Mutating a minibinder against the thiol-disulfide oxidoreductase YkuV

A phenylalanine on a strand of the target, the thiol-disulfide oxidoreductase YkuV, offered both an aromatic ring to cover and a backbone to pair with. Nearby lay a loop rich in glycine and a helix bearing methionine, lysine and arginine.

Target sequence: MKLRQPMPELTGEKAWLNGEVTREQLIGEKPTLIHFWSISCHLCKEAMPQVNEFRDKYQDQLNVVAVHMPRSEDDLDPGKIKETAAEHDITQPIFVDSDHALTDAFENEYVPAYYVFDKTGQLRHFQAGGSGMKMLEKRVNRVLAETE

Starting minibinder, 94 residues: MSSARLLRLSTYRARGELVYVALLEDRRSGRRYYVINYKGRFVFLPAEGDLSLEEVLRKVKRLFKIEELEEVSREVMSMEIEDGEDIFEEVIER

Modelled complex:
């Protein structure tokens, strides 16, 4: 996705875990963090405690949505997805993207990946890889400061 | 709090757009990693083993769907970077 591109519709899921959410519900009042992960992704799992802390710290100011992006057939097992999400305390809504509907709409090529949208649903920040969590927080805070 | 040293900045051109490739060293662990910027999008890649610049460029081309990269400049340096700082906004001129 390009910066300032609008958030895609959140459709084509195999399932939702931990509730479901629509693009319409995410837009208007709060920025949104959408992050891609996979049960086979060690970097995603290593970063997840920081994502969870960030989610909890900003829970009243920021929507957080996870997208499970399979990288192989072994990643498609619904039981493993649910179990791994629970093991890593991923309590936000999870779009199970087994058919790559959101993967293709976002043009996402890597996990972990992080997309920060402002309250109008425009992309403000993209990063991929496991080492950039402090940059992610600074960029979310920049967007939060603009919407207050 | 500090976190990294900027060791090298390479700039490439892809169809009239710039790709920045920075090599950093984490101050705490001494491990090296790459930070890439293309059109304001960031990628963090570990510099594990013998991961060469050539291998990084192949990953960047695949990730961003770039056919060709032309090196514009390469600068070796030693600059302290704060954790989370966007080195491409503050320290790089176009």
């Amino acid at each position: 996705m390009k910066l300032r591109q609008p958030m895609p519709e959140l459709t084509g899921e195999k399932a939702w875990l931990n509730g479901e959410v629509t693009r319409e519900q995410l837009i208007g009042e709060k920025p949104t963090l959408i992050h891609f992960w996979s049960i086979s992704c060690h970097l995603c799992k290593e970063a997840m405690p920081q994502v969870n802390e960030f989610r909890d710290k900003y829970q009243d100011q920021l929507n957080v949505v996870a997208v499970h992006m399979p990288r192989s057939e072994d990643d498609l097992d619904p039981g493993k997805i649910k179990e791994t999400a629970a093991e890593h305390d991923i309590t936000q809504p999870i779009f199970v993207d087994s058919d790559h509907a959101l993967t293709d709409a976002f043009e996402n090529e890597y996990v972990p990946a992080y997309y920060v949208f402002d309250k109008t649903g425009q992309l403000r920040h993209f990063q991929a890889g496991g080492s950039g969590m402090k940059m992610l927080e600074k960029r979310v805070n920049r967007v939060l400061a603009e919407t207050e | 709090m500090s976190s990294a040293r900027l060791l090298r900045l390479s700039t490439y051109r892809a169809r009239g757009e710039l790709v920045y490739v920075a090599l950093l060293e984490d101050r705490r662990s001494g491990r090296r990693y790459y930070v890439i910027n293309y059109k304001g999008r960031f990628v963090f890649l570990p510099a594990e083993g013998d991961l060469s610049l050539e291998e990084v460029l192949r990953k960047v081309k695949r990730l961003f769907k770039i056919e060709e990269l032309e090196e514009v400049s390469r600068e070796v340096m030693s600059m302290e970077i704060e954790d989370g700082e966007d080195i491409f906004e503050e320290v790089i001129e176009r």

All structures and changes in binding described here came from computation, not experiment. In the starting model, F42 and F44 on the binder's fourth strand formed backbone hydrogen bonds with the target strand carrying that phenylalanine, F126, and A128. Binder L63 lay against target Y110, while binder D83, D86 and E89 formed salt bridges with the target's basic helix. Each step mutated the binder and was compared with the best design so far, called the reference.

The first step combined F44Y and E89Q and left predicted affinity about unchanged. The tyrosine kept the backbone bond to target A128 and traded contact with M135 for G129, while the neutral glutamine gave up the salt bridge to target R142. Either both changes were tolerated or their effects cancelled, and the starting design remained the reference.

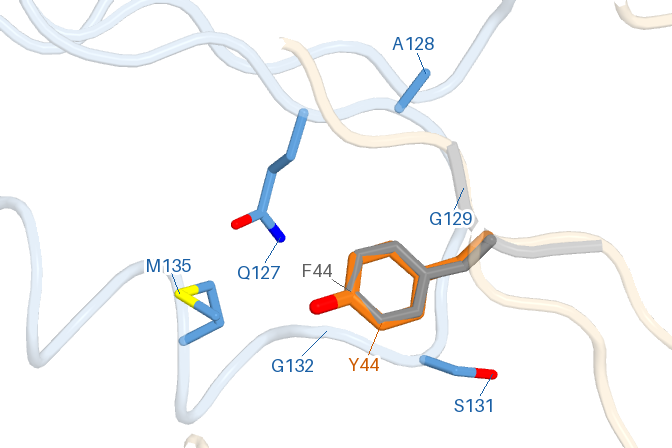
F44Y is shown with target Q127, A128, G129, S131, G132 and M135, with the old side chain gray, the new one orange and target residues blue. Each close-up shows one of several predicted models, with close polar atoms joined by dashes; the discussion ignores those that don't recur across predictions.

Y33L, on the third strand, was predicted to stabilize the complex. The tyrosine had made no lasting contact, whereas the leucine rested against target S131. Binder F44 also gained a backbone bond to target G130, binder L63 reached target F126, and binder S2 hydrogen-bonded to target K134. The smaller side chain may have let the target's loop settle closer. This variant became the reference.

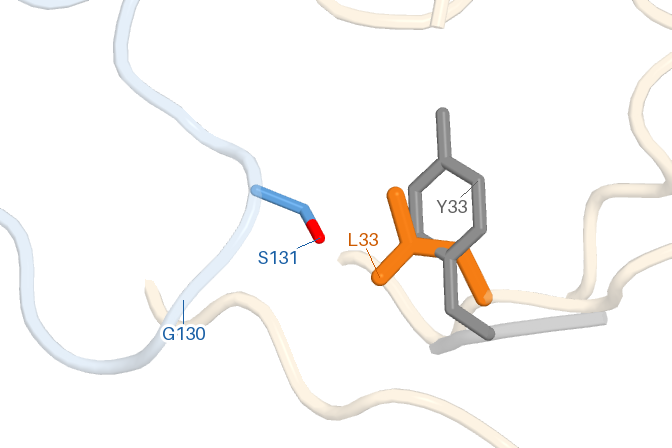
Y33L is shown beside target G130 and S131.

With F42H and F44V together, predicted affinity fell sharply, and the pair was discarded. The phenylalanines had covered target M135 and its neighbours from the paired strand, but the variant could not be placed reliably, so its contacts were unknown. A polar ring and a short side chain plausibly buried too little nonpolar surface, although neither was tested alone.

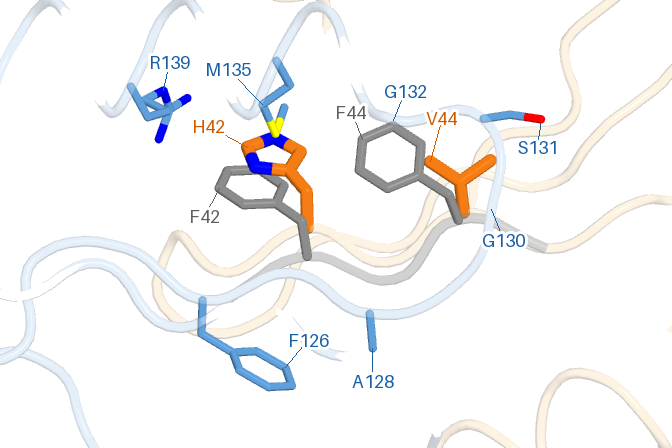
F42H and F44V, laid onto the earlier design's pose, are shown with target F126, A128, G130, S131, G132, M135 and R139.

V43I with E85K was predicted to destabilize the complex greatly and was not retained. Either residue at strand position 43 only grazed target A128. Loop residue E85, however, had accepted hydrogen bonds from the backbone of target K134 and M135, whereas the lysine merely brushed K138. An acid suits exposed backbone amides at the start of a helix, so the charge reversal was the likelier cause, though it was not isolated.

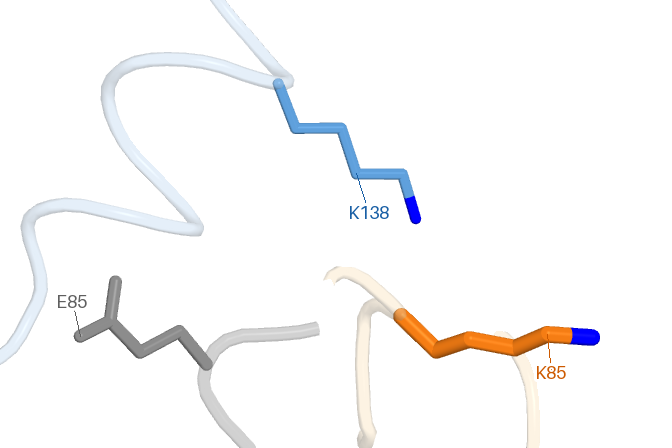
E85K is shown near target K138, with the old binder laid onto the new pose.

The next step, K39E with L63I, ranked higher and supplied a new reference. Loop residue K39 had stood near the like charge of target K2, and the glutamate removed that pairing while making only slight contact with K2 and L3. In the first helix, I63 met target Y110 and F126 as the leucine had, and binder K65 gained contact with target E107. Reduced repulsion, a better nonpolar fit or both could have contributed.

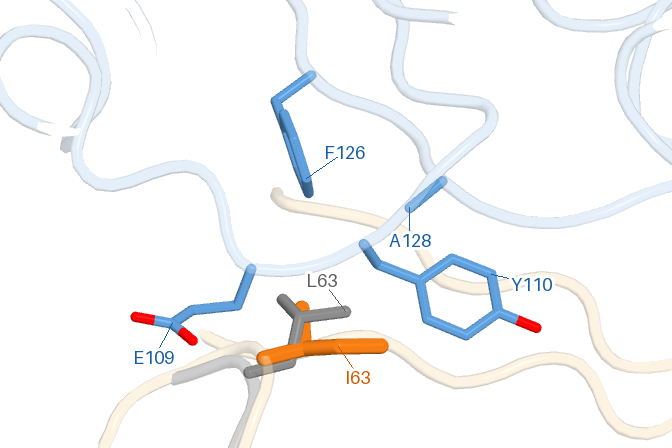
L63I is shown with target E109, Y110, F126 and A128.

E80I, on the sixth strand, was predicted to be harmful and was dropped. Neither residue contacted the target consistently. Binder I63 and F64 both lost target F126, suggesting an indirect effect that the contacts at position 80 did not explain.

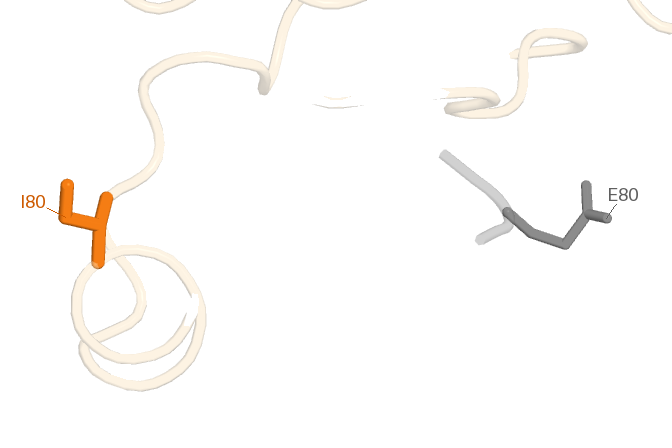
E80I is shown with the old binder laid onto the new pose and no target residue close enough to draw.

Predicted affinity fell steeply with I63Y, so the isoleucine stayed. It had touched both target Y110 and F126, but the tyrosine reached only Y110, and neighbouring binder F64 also lost F126. The space beside these target rings apparently suited a compact aliphatic group better than another ring.

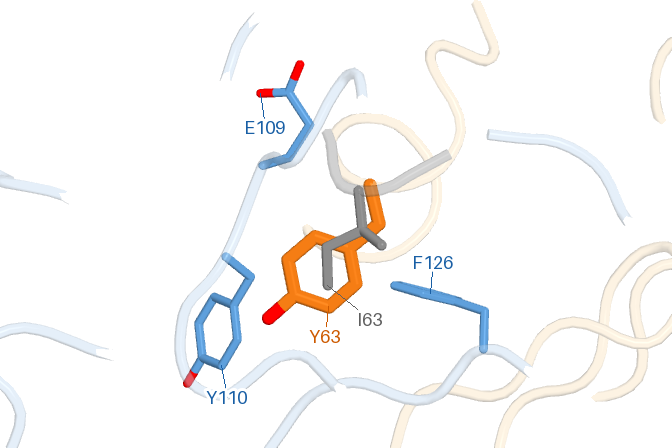
I63Y is shown with target E109, Y110 and F126.

R41V and D83E together ranked far lower and were set aside. On the fourth strand, the valine preserved the arginine's contacts with target L3 and F126 but could not replace its hydrogen bond to the backbone of M1. The longer acid at loop position 83 bridged to target K134 instead of K138. Binder I63 and F64 again left target F126, and the loss could not be assigned to either mutation.

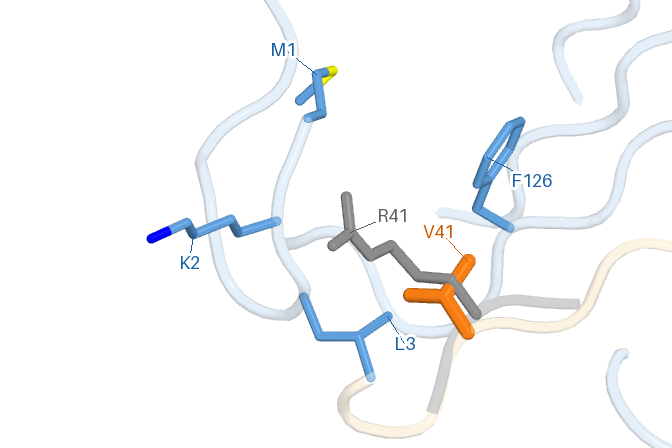
R41V is shown with target M1, K2, L3 and F126.

E39D was predicted to be harmless, with no clear gain, and the reference stood. The glutamate had skimmed target K2 and L3, and the aspartate skimmed only L3. At this peripheral position, the length of the acid seemed to matter little.

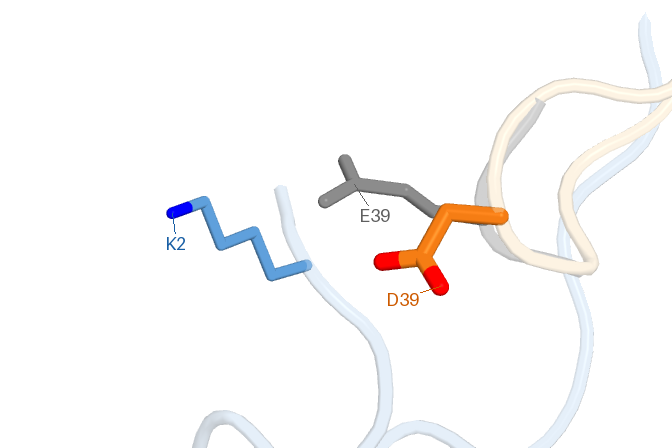
E39D is shown near target K2.

Predicted affinity rose with F42Y and K59I, and both were carried forward. Y42 kept the backbone bonds to target F126 and A128 and the contacts with Q127 and M135, while losing H125 and R139. In the first helix, I59 lay against target Y110, which the lysine had scarcely reached. Binder P46 also met target G130, and binder D86 gained contact with target M135 and a salt bridge to R139. Better nonpolar cover for Y110 was a reasonable explanation, but the mutations were not separated.

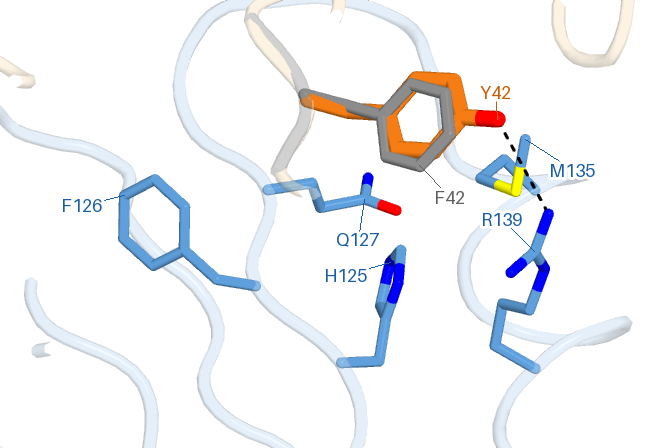
F42Y is shown with target H125, F126, Q127, M135 and R139.

S2E with R62Y was predicted to destabilize the complex and was not adopted. Binder position 2 lost its faint contact with target K134. In the first helix, Y62 stayed against target E109 and added a hydrogen bond to it, but binder F44 lost its backbone bond to target G130, P46 left that glycine, and E85 lost its bond to target G132. The looser hold on this loop may have outweighed the new bond.

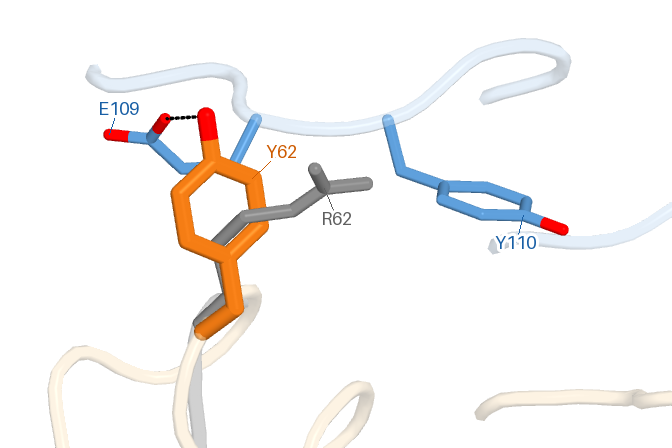
R62Y is shown with target E109 and Y110.

The combination of E39F and I63V ranked lower, leaving the reference unchanged. F39 only brushed target L3, and V63 still touched target Y110 and F126. Removing the acid near target K2 or shrinking the side chain at 63 might have been responsible, but the contacts changed too little to tell.

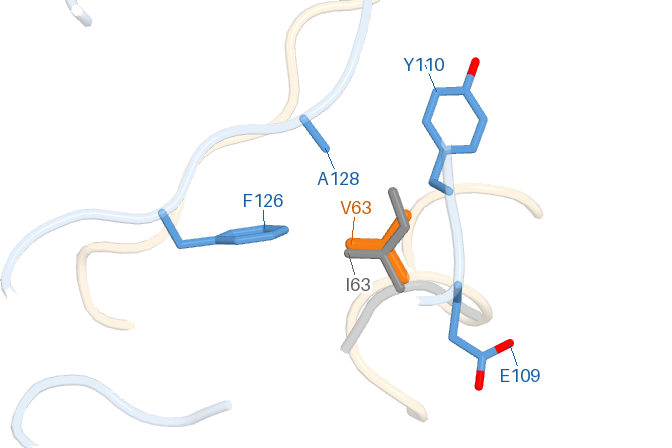
I63V is shown with target E109, Y110, F126 and A128.

R41Y lowered predicted affinity, and the arginine was kept. The tyrosine retained the contacts with target L3 and F126 and the hydrogen bond to the backbone of M1, and even added one to the backbone of L3. These contacts did not account for the decline.

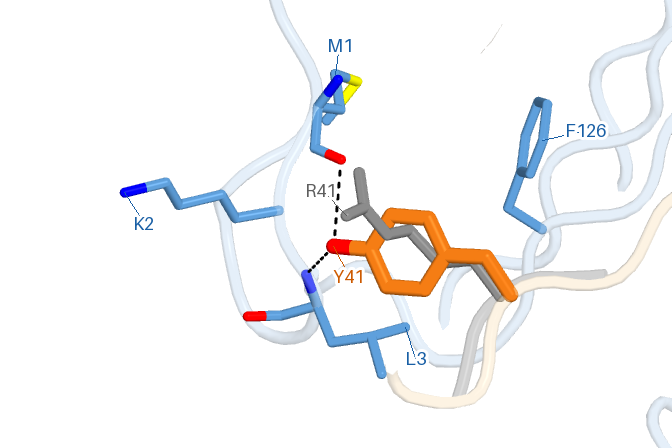
R41Y is shown with target M1, K2, L3 and F126.

Y42P was predicted to be harmful and was likewise left behind. The proline still touched target Q127 and M135 and kept the backbone bond to A128, but the bond to F126 disappeared. Proline has no amide hydrogen to donate, so it probably interrupted the pairing of the strands.

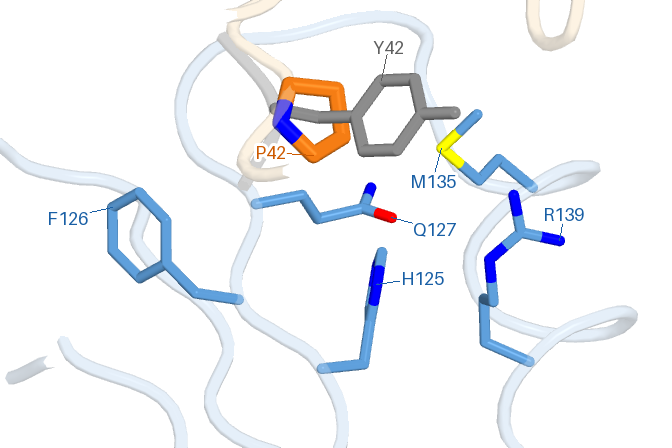
Y42P is shown with target H125, F126, Q127, M135 and R139.

A47R, in the loop after the fourth strand, ranked lower and was not kept. Neither alanine nor arginine held a contact with the target. Binder F44, P46 and E85 lost the same interactions with target G130 and G132 as in the S2E and R62Y step, suggesting that the bulkier residue unsettled this region indirectly.

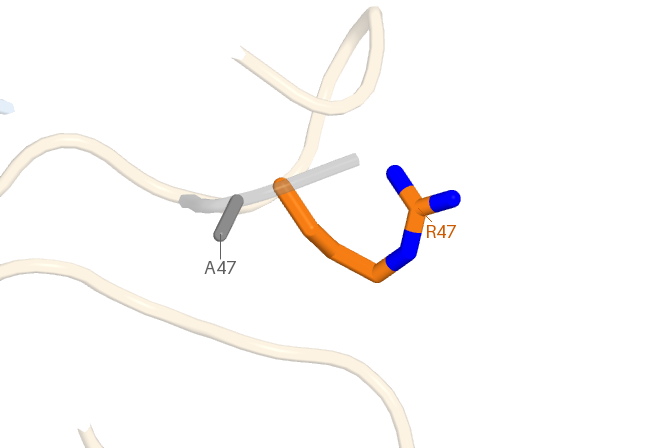
A47R is shown with no target residue close enough to draw.

S2D with G40I brought a large fall in predicted affinity and was rejected. Position 2 remained in marginal contact with target K134. Loop residue G40 had hardly reached target L3, whereas the isoleucine contacted L3, L123, R124 and H125 and formed a backbone bond with F126. Yet binder R41 lost target M1 and L3, and binder F64 lost target F126. The added bulk may have displaced more useful interactions, although S2D could also have contributed.

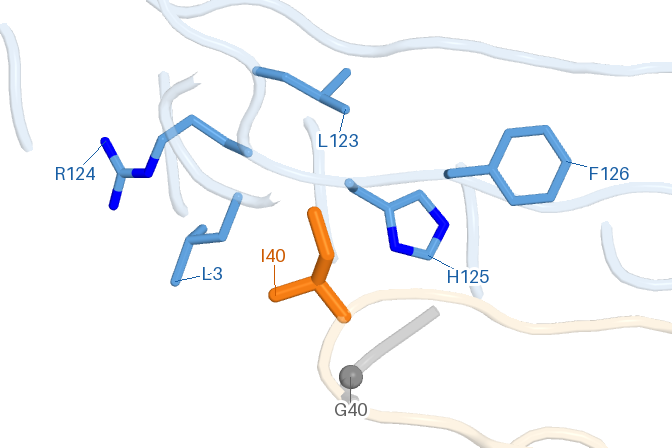
G40I is shown with target L3, L123, R124, H125 and F126.

The best design overall was therefore the reference established by F42Y and K59I, which also carried Y33L, K39E and L63I. It ranked far higher than the start, and its interface was predicted with confidence.

Final sequence: MSSARLLRLSTYRARGELVYVALLEDRRSGRRLYVINYEGRYVFLPAEGDLSLEEVLRIVKRIFKIEELEEVSREVMSMEIEDGEDIFEEVIER

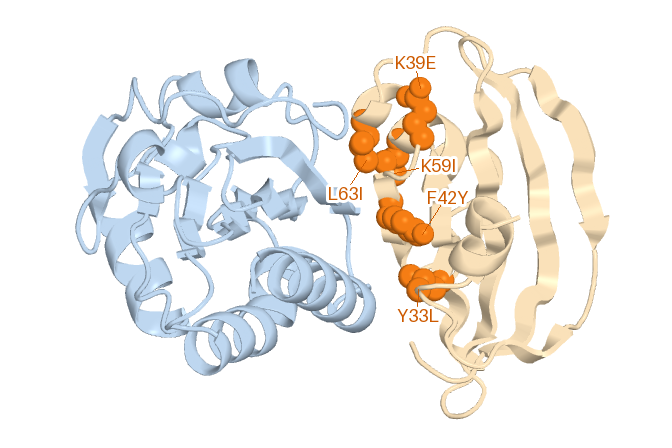
The whole final complex is shown with the target pale blue, the binder pale orange and the side chains that differ from the start as orange spheres.

Taken together, the predictions favored a binder strand paired with the backbone of target F126, A128 and G130, with phenylalanine or tyrosine at binder positions 42 and 44, arginine at 41 and leucine nearby at 33. They favored covering target Y110 and F126 with the first helix, using isoleucine at 59 and 63 alongside F64. Acids at binder positions 85, 86 and 89 complemented the target's basic helix, with E85 engaging its backbone and E89 appearing less essential, and either acid served at 39 near target K2. The predictions disfavored proline at 42, tyrosine at 41 or 63, isoleucine at 80 and arginine at 47. On the weaker evidence of paired mutations, they also argued against smaller side chains at 41, 42 and 44, lysine at 85 and bulk at 40. New contacts generally brought no predicted benefit when the binder's hold on target F126 or the G130 loop loosened.